Designing a minibinder against a Saccharopolyspora superoxide dismutase family protein

A phenylalanine in a loop near the end of the target chain is the most distinctive residue of this site. The target is a superoxide dismutase family protein from Saccharopolyspora, possibly one domain of it, and the binder is a helical miniprotein of 68 residues.

Target sequence: MTLRKSFAAGLVVACAVLSACGGGSSEDHSTHMQHGGGDHAGGGMQMNMGDANATPAKDVQGAQLRTNAFTLLPTRAPGTDQAAGTAWLAIHPGGTTVTLEMTGLAPNGKYMAHVHAKPCAEEAGGEHFKFDPAGSEMPPNEIHLAFTADATGRGFMTAENDKPAEAAKSLVVHPAEFTDNRIACANL

Starting binder: MSLEELVATFNPTELARYKNNVRLLEGFEAIYEKNGGFSAKEQEDFEAVLKVYERFMARMRAKAAAAQ

Here is the predicted structure of the unmutated complex.
């Protein structure tokens, strides 16, 4: 009863009171969205955020392939109610290749995906997977896929890493600028 | 600053996020009203969406305060 009234009449007011309690969360430090993958002058300094022309994970020879469908998350971003697709993670002698293929994204929306350390059922994938837990939040210590959905809301990207991500558990997609809105998660 | 005054400061992208977060919360309100409560999964999902809303609003309040 009391929760219902706060829910209906005070969705905004109840949230305002909770906001007054403070305690912002600072997880998911998004630090690499300012550099485009196509910078001609910075080849050796470019952070690996994916390459749409790389061999997709499902096509990598000699790979131990993990694959699953994305499931939609309750925290999804505007225009993503129909988000769907498939994730692949290939472990192979050259390291790890991760591919996503999605539909139902907002047209021309900018997105990122991160490999995560927990299954989707555990905090929507939990924290980012890191090869070295004490290391950087950036590639190559993490695996990131940055992509833009096309005019029909389709997304595709492949990321490569030279280390085997055997302990990876999931792939989580969110808007590039709004990491709190986790859209979809695929168990891997 | 009132909620209405704060929302009036949102740019189009921020406004779309606000409306989406409210819509998601209203969806849980509808579930609660219909069923007289939440399942364990629904409770977890509601709390996750509420946390997203709270973080967004805290960021917007901080932005508005810095602009004064």
């Amino acid at each position: 009863m009391t929760l219902r009234k706060s829910f209906a009449a005070g969705l905004v007011v109840a949230c305002a009171v909770l906001s007054a309690c403070g305690g912002g969360s600072s997880e998911d430090h998004s630090t690499h969205m300012q550099h485009g993958g196509g910078d001609h002058a910075g080849g050796g300094m470019q952070m690996n955020m994916g390459d749409a022309n790389a061999t997709p994970a499902k096509d990598v020879q000699g790979a131990q392939l993990r694959t699953n469908a994305f499931t939609l998350l309750p925290t999804r971003a505007p225009g993503t109610d129909q988000a769907a697709g498939t994730a692949w993670l290939a472990i192979h002698p050259g390291g790890t290749t991760v591919t996503l293929e999605m539909t139902g994204l907002a047209p021309n929306g900018k997105y990122m995906a991160h490999v995560h350390a927990k299954p989707c059922a555990e905090e929507a994938g939990g924290e980012h997977f890191k090869f070295d837990p004490a290391g950087s939040e950036m590639p190559p210590n993490e695996i990131h896929l940055a992509f833009t959905a096309d005019a029909t809301g389709r997304g595709f990207m492949t990321a490569e890493n030279d280390k085997p991500a055997e302990a990876a558990k999931s792939l989580v997609v969110h808007p590039a600028e709004f990491t709190d809105n986790r859209i979809a998660c695929a168990n891997l | 600053m009132s909620l209405e005054e704060l929302v009036a400061t949102f740019n189009p992208t921020e406004l779309a996020r606000y409306k989406n977060n409210v819509r998601l919360l209203e969806g849980f309100e509808a579930i609660y009203e219909k069923n007289g409560g939440f399942s364990a999964k629904e409770q977890e999902d509601f709390e996750a969406v509420l946390k997203v809303y709270e973080r967004f609003m805290a960021r917007m309040r901080a932005k508005a305060a810095a602009a004064q």

Every structure here is predicted, and every verdict on binding is computed from those structures rather than measured.

Initially, the binder's second helix lies against target Phe178, Asn181 and the loop from Pro74 to Asp81, while its third helix meets target Pro74, Thr75 and Asp180. Each design is compared with the reference, the best design so far. Mutations always refer to the binder.

1. With N20F and F46I, predicted affinity decreases sharply. Binder Asn20 hydrogen-bonds to the backbone of target Arg76, whereas phenylalanine can only rest against target Ala77 and Pro78. Ile46 loses the contact that Phe46 makes with target Phe7. The binder also moves, giving up contacts with target Asn181 and Thr75. Either mutation could be responsible.

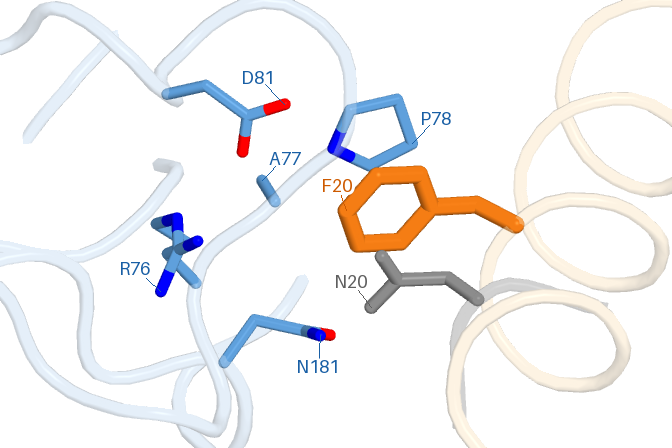
N20F near target Arg76, Ala77 and Pro78, with the old side chain gray, the new one orange and target residues blue. The close-ups each come from a single predicted structure, whose polar contacts are dashed; the text counts only contacts that most of the models share.

2. The design carrying N21H and V52L is expected to be a much weaker binder. In the reference, Asn21 hydrogen-bonds to target Asn181, and Val52 sits against target Thr75 and Asp180. Both replacements are larger and may crowd these neighbors, but the variant cannot be placed reliably and their effects cannot be separated.

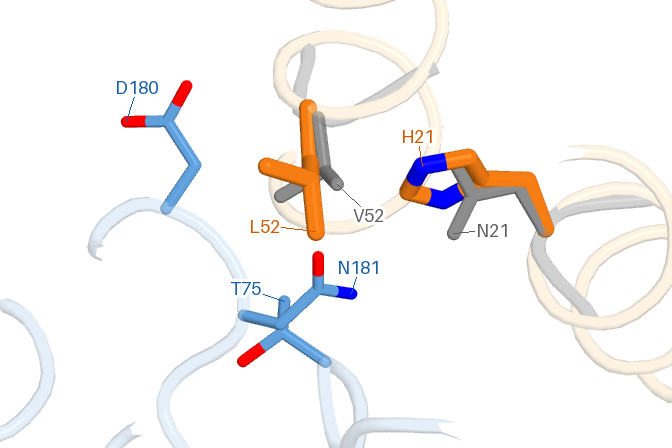
N21H and V52L laid onto the earlier pose, beside target Thr75, Asp180 and Asn181.

3. L3V leaves predicted affinity essentially unchanged. Leu3, in the binder's first helix, has no consistent partner, and valine only grazes target Val17 in a shifted pose. The starting design remains the reference.

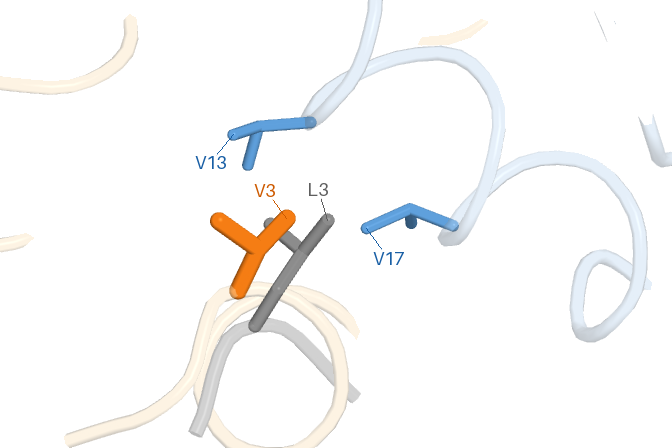
L3V near target Val13 and Val17, with the old binder laid onto the new pose.

4. R23H brings a large decrease in predicted affinity. Binder Arg23 forms a salt bridge with target Asp81, despite lying near the like charge of target Arg76. Histidine is shorter and mostly neutral, so it probably cannot keep that bridge; no dependable binding position emerges.

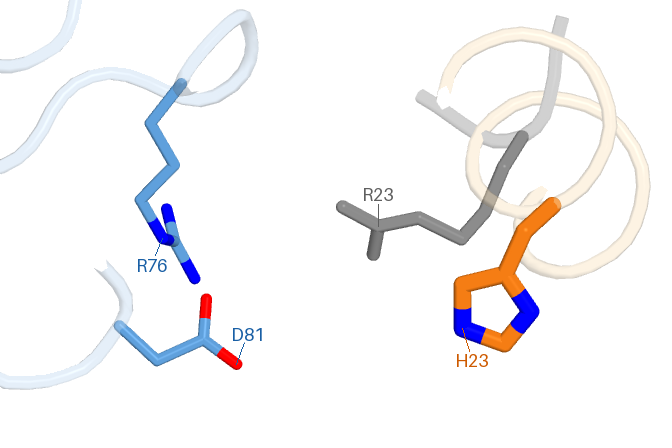
R23H beside target Arg76 and Asp81.

5. V52S is expected to give a far weaker binder. Serine is smaller and more polar than valine, and plausibly fails to fill the space against target Thr75 and Asp180. The modelled complex is too uncertain to confirm this.

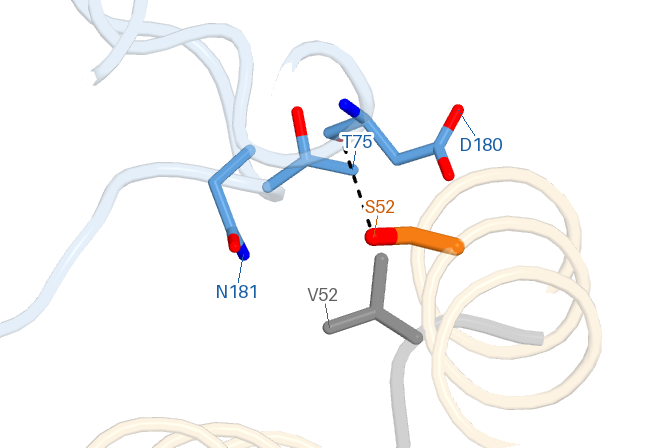
V52S with target Thr75, Asp180 and Asn181.

6. With K51S, predicted affinity increases. Neither lysine nor serine at this third-helix position touches the target consistently. The pose changes, but direct contacts do not explain the gain. This design becomes the reference.

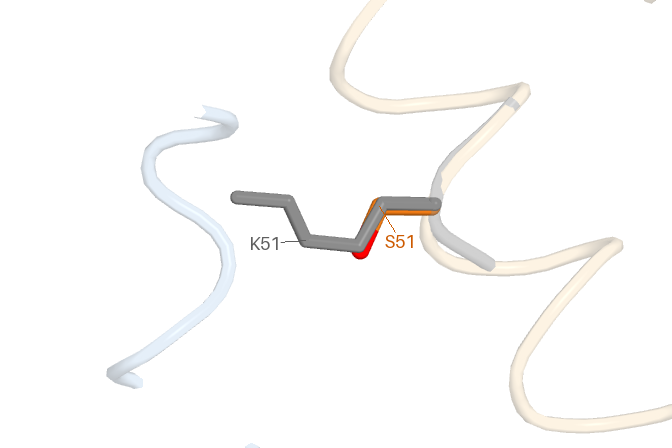
K51S, with the old binder laid onto the new pose and no target residue close enough to draw.

7. L24K yields what is expected to be a weaker binder. Binder Leu24 lies against target Thr75. Lysine instead hydrogen-bonds to the backbone of target Pro74 and Arg76, bringing its positive charge near that arginine. As the binder moves, its Arg17 gains a hydrogen bond to target Asn181, but Asn21 loses its own and Val49 leaves target Thr75. The new bonds apparently do not repay the lost contacts and the repulsion.

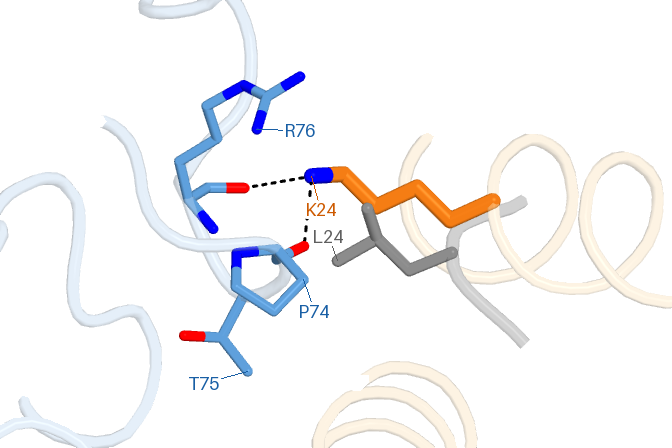
L24K beside target Pro74, Thr75 and Arg76.

8. Predicted affinity holds about level with E29Q. Binder Glu29 touches target Phe7, and glutamine touches target Leu11 in an altered pose. The negative charge seems dispensable, and the reference stays.

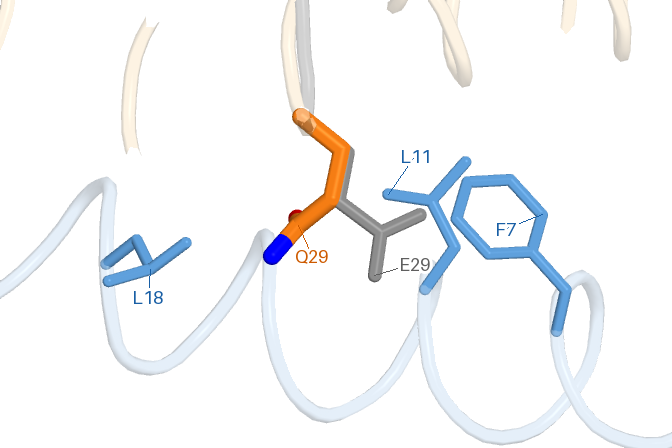
E29Q near target Phe7, Leu11 and Leu18, with the old binder laid onto the new pose.

9. The F56A design is expected to be a stronger binder. Neither the ring nor the methyl group has a lasting target contact. Removing bulk may let the binder settle differently, as the pose does move, but the contacts leave the cause open. F56A joins K51S in the reference.

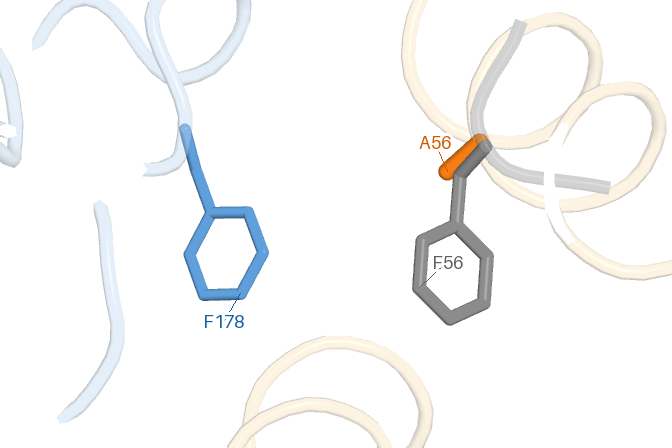
F56A with target Phe178.

10. For N21Y, predicted affinity decreases steeply. Tyrosine still hydrogen-bonds to target Asn181, and binder Arg17 gains a bond there too. However, the binder is displaced and its Leu24 leaves target Thr75. The ring is probably too bulky, as histidine may have been in design 2. Keeping a hydrogen bond does not guarantee keeping the fit.

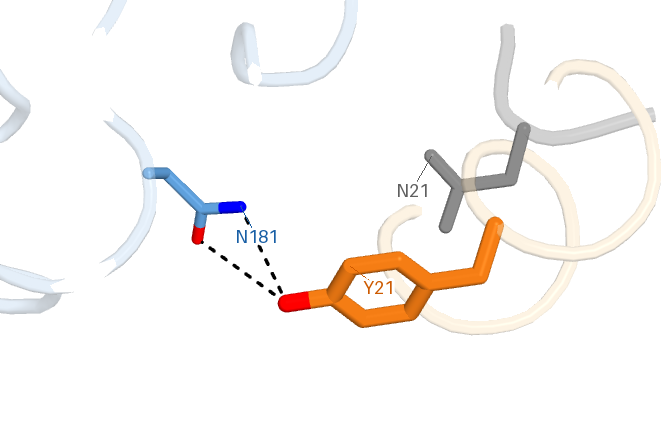
N21Y beside target Asn181.

11. V52N is expected to make a much weaker binder. Asparagine stays against target Asp180 but loses Thr75 as the pose changes. Together with the serine result, this suggests that the position needs a compact nonpolar side chain, suited to threonine's methyl group.

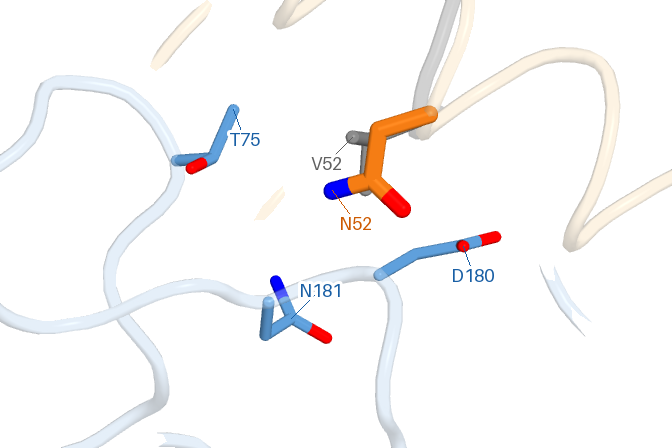
V52N with target Thr75, Asp180 and Asn181.

12. Combining A16L and R55N makes little difference to predicted affinity. Leu16 presses on target Pro78, which alanine only brushes. Asn55 gives up arginine's salt bridge with target Asp180 and touches target Gly24. A gain and a loss may cancel, or both may be minor. Neither mutation is kept.

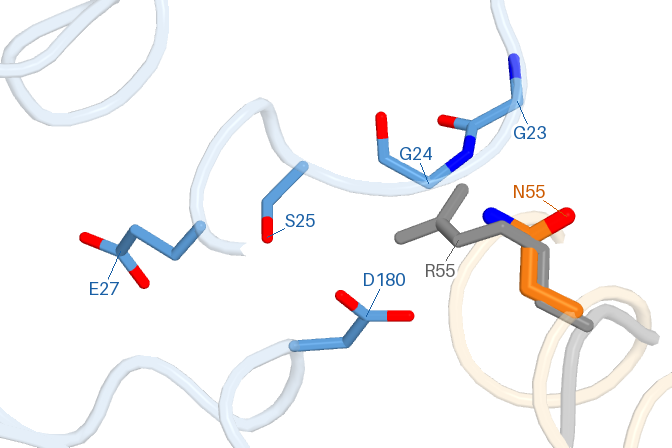
R55N near target Gly24, Ser25 and Asp180.

13. With R59T, predicted affinity is about the same. Binder Arg59 also forms a salt bridge with target Asp180, while threonine finds no regular partner in the shifted complex. Binder Arg55 is still available, so the two arginines may be partly redundant. The reference keeps Arg59.

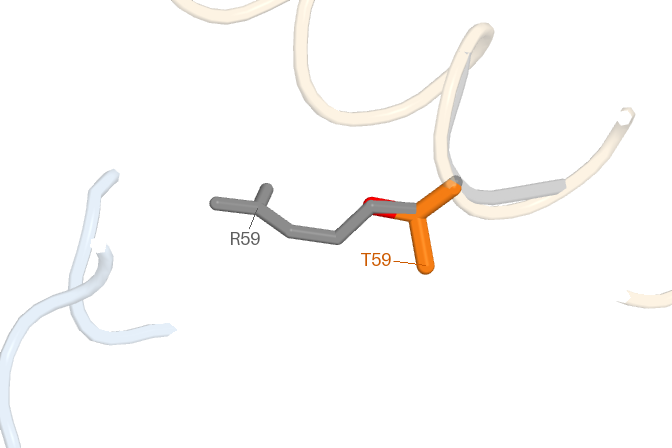
R59T, with the old binder laid onto the new pose and no target residue within drawing range.

14. V49H causes a large decrease in predicted affinity. Binder Val49 fits against target Pro74 and Thr75, both of which offer small nonpolar surfaces. A larger, polar ring probably fits poorly here, though the variant's placement is too doubtful to show how.

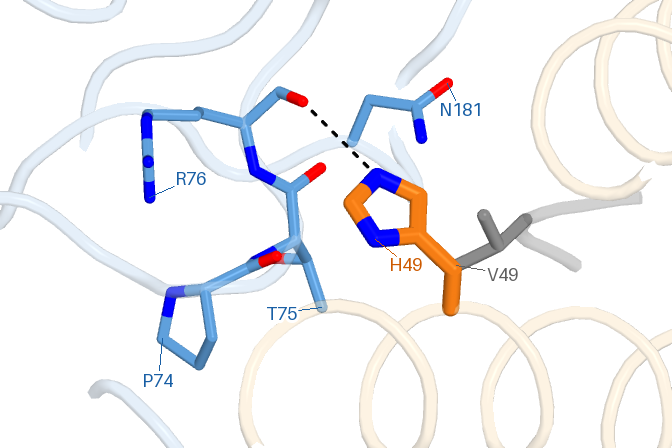
V49H beside target Pro74, Thr75 and Arg76.

15. R17Y with R55K is expected to produce a stronger binder. Binder Arg17 rests on target Phe178; in the new pose, tyrosine keeps that contact and extends to target Ala77, Pro78, Pro175 and Asn181. Lys55 replaces the Asp180 salt bridge with a hydrogen bond to the backbone of target Ser26. An aromatic ring suits a patch of prolines and phenylalanine, but neither mutation is tested alone, so the credit stays with the pair. Both enter the reference.

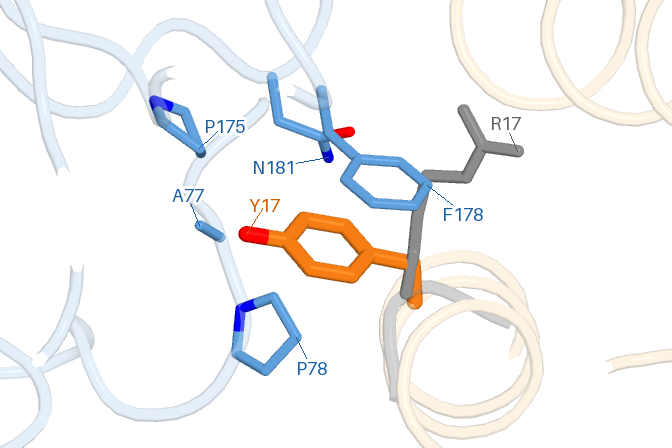
R17Y among target Ala77, Pro78, Pro175, Phe178 and Asn181.

16. L24I and E29R together leave predicted affinity roughly where it is. The binder moves, and Ile24 meets target Arg76 in place of Thr75. Binder Glu29, which by now touches target Phe7 and forms a salt bridge with target Arg4, gives way to an arginine against target Ala14. These contacts appear exchangeable, at least jointly. Neither mutation is carried forward.

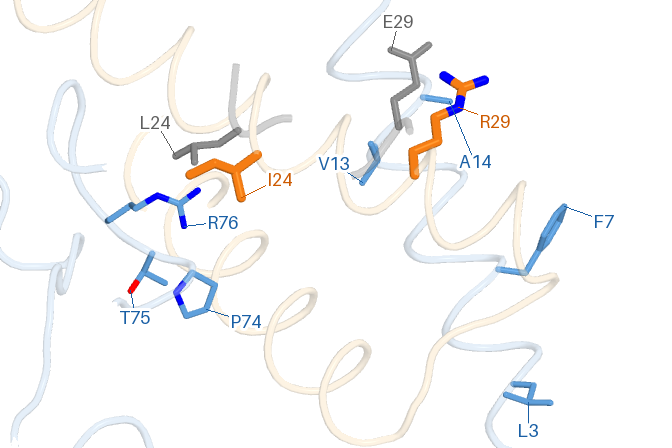
L24I and E29R, with target residues including Phe7, Ala14, Thr75 and Arg76.

The best design overall is design 15, carrying R17Y, K51S, R55K and F56A. It is expected to be a much stronger binder than the start, and its interface is predicted with confidence.

Final binder: MSLEELVATFNPTELAYYKNNVRLLEGFEAIYEKNGGFSAKEQEDFEAVLSVYEKAMARMRAKAAAAQ

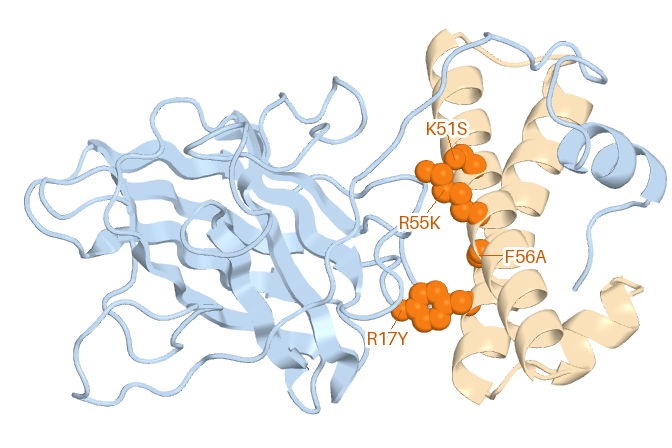
The final complex, with the target pale blue, the binder pale orange and side chains that differ from the start as orange spheres.

The predictions favor a binder that fits closely around the target's Pro74 to Asp81 loop and the stretch from Phe178 to Asn181. On the binder's second helix, they favor a small hydrogen-bonding amide at 21 for target Asn181, arginine at 23 for target Asp81, and an aliphatic residue at 24. Tyr17 on the target's proline and phenylalanine patch and Asn20 at the Arg76 backbone are also favored, although their evidence comes from paired mutations.

On the third helix, the predictions favor valine at 49 and 52 against target Thr75, and small residues at 51 and 56 for reasons the contacts do not reveal. Binder positions 3, 29, 55 and 59 appear more tolerant. The changes to avoid are bulky rings at 21, histidine at 23, lysine at 24 beside target Arg76, and polar replacements for either valine.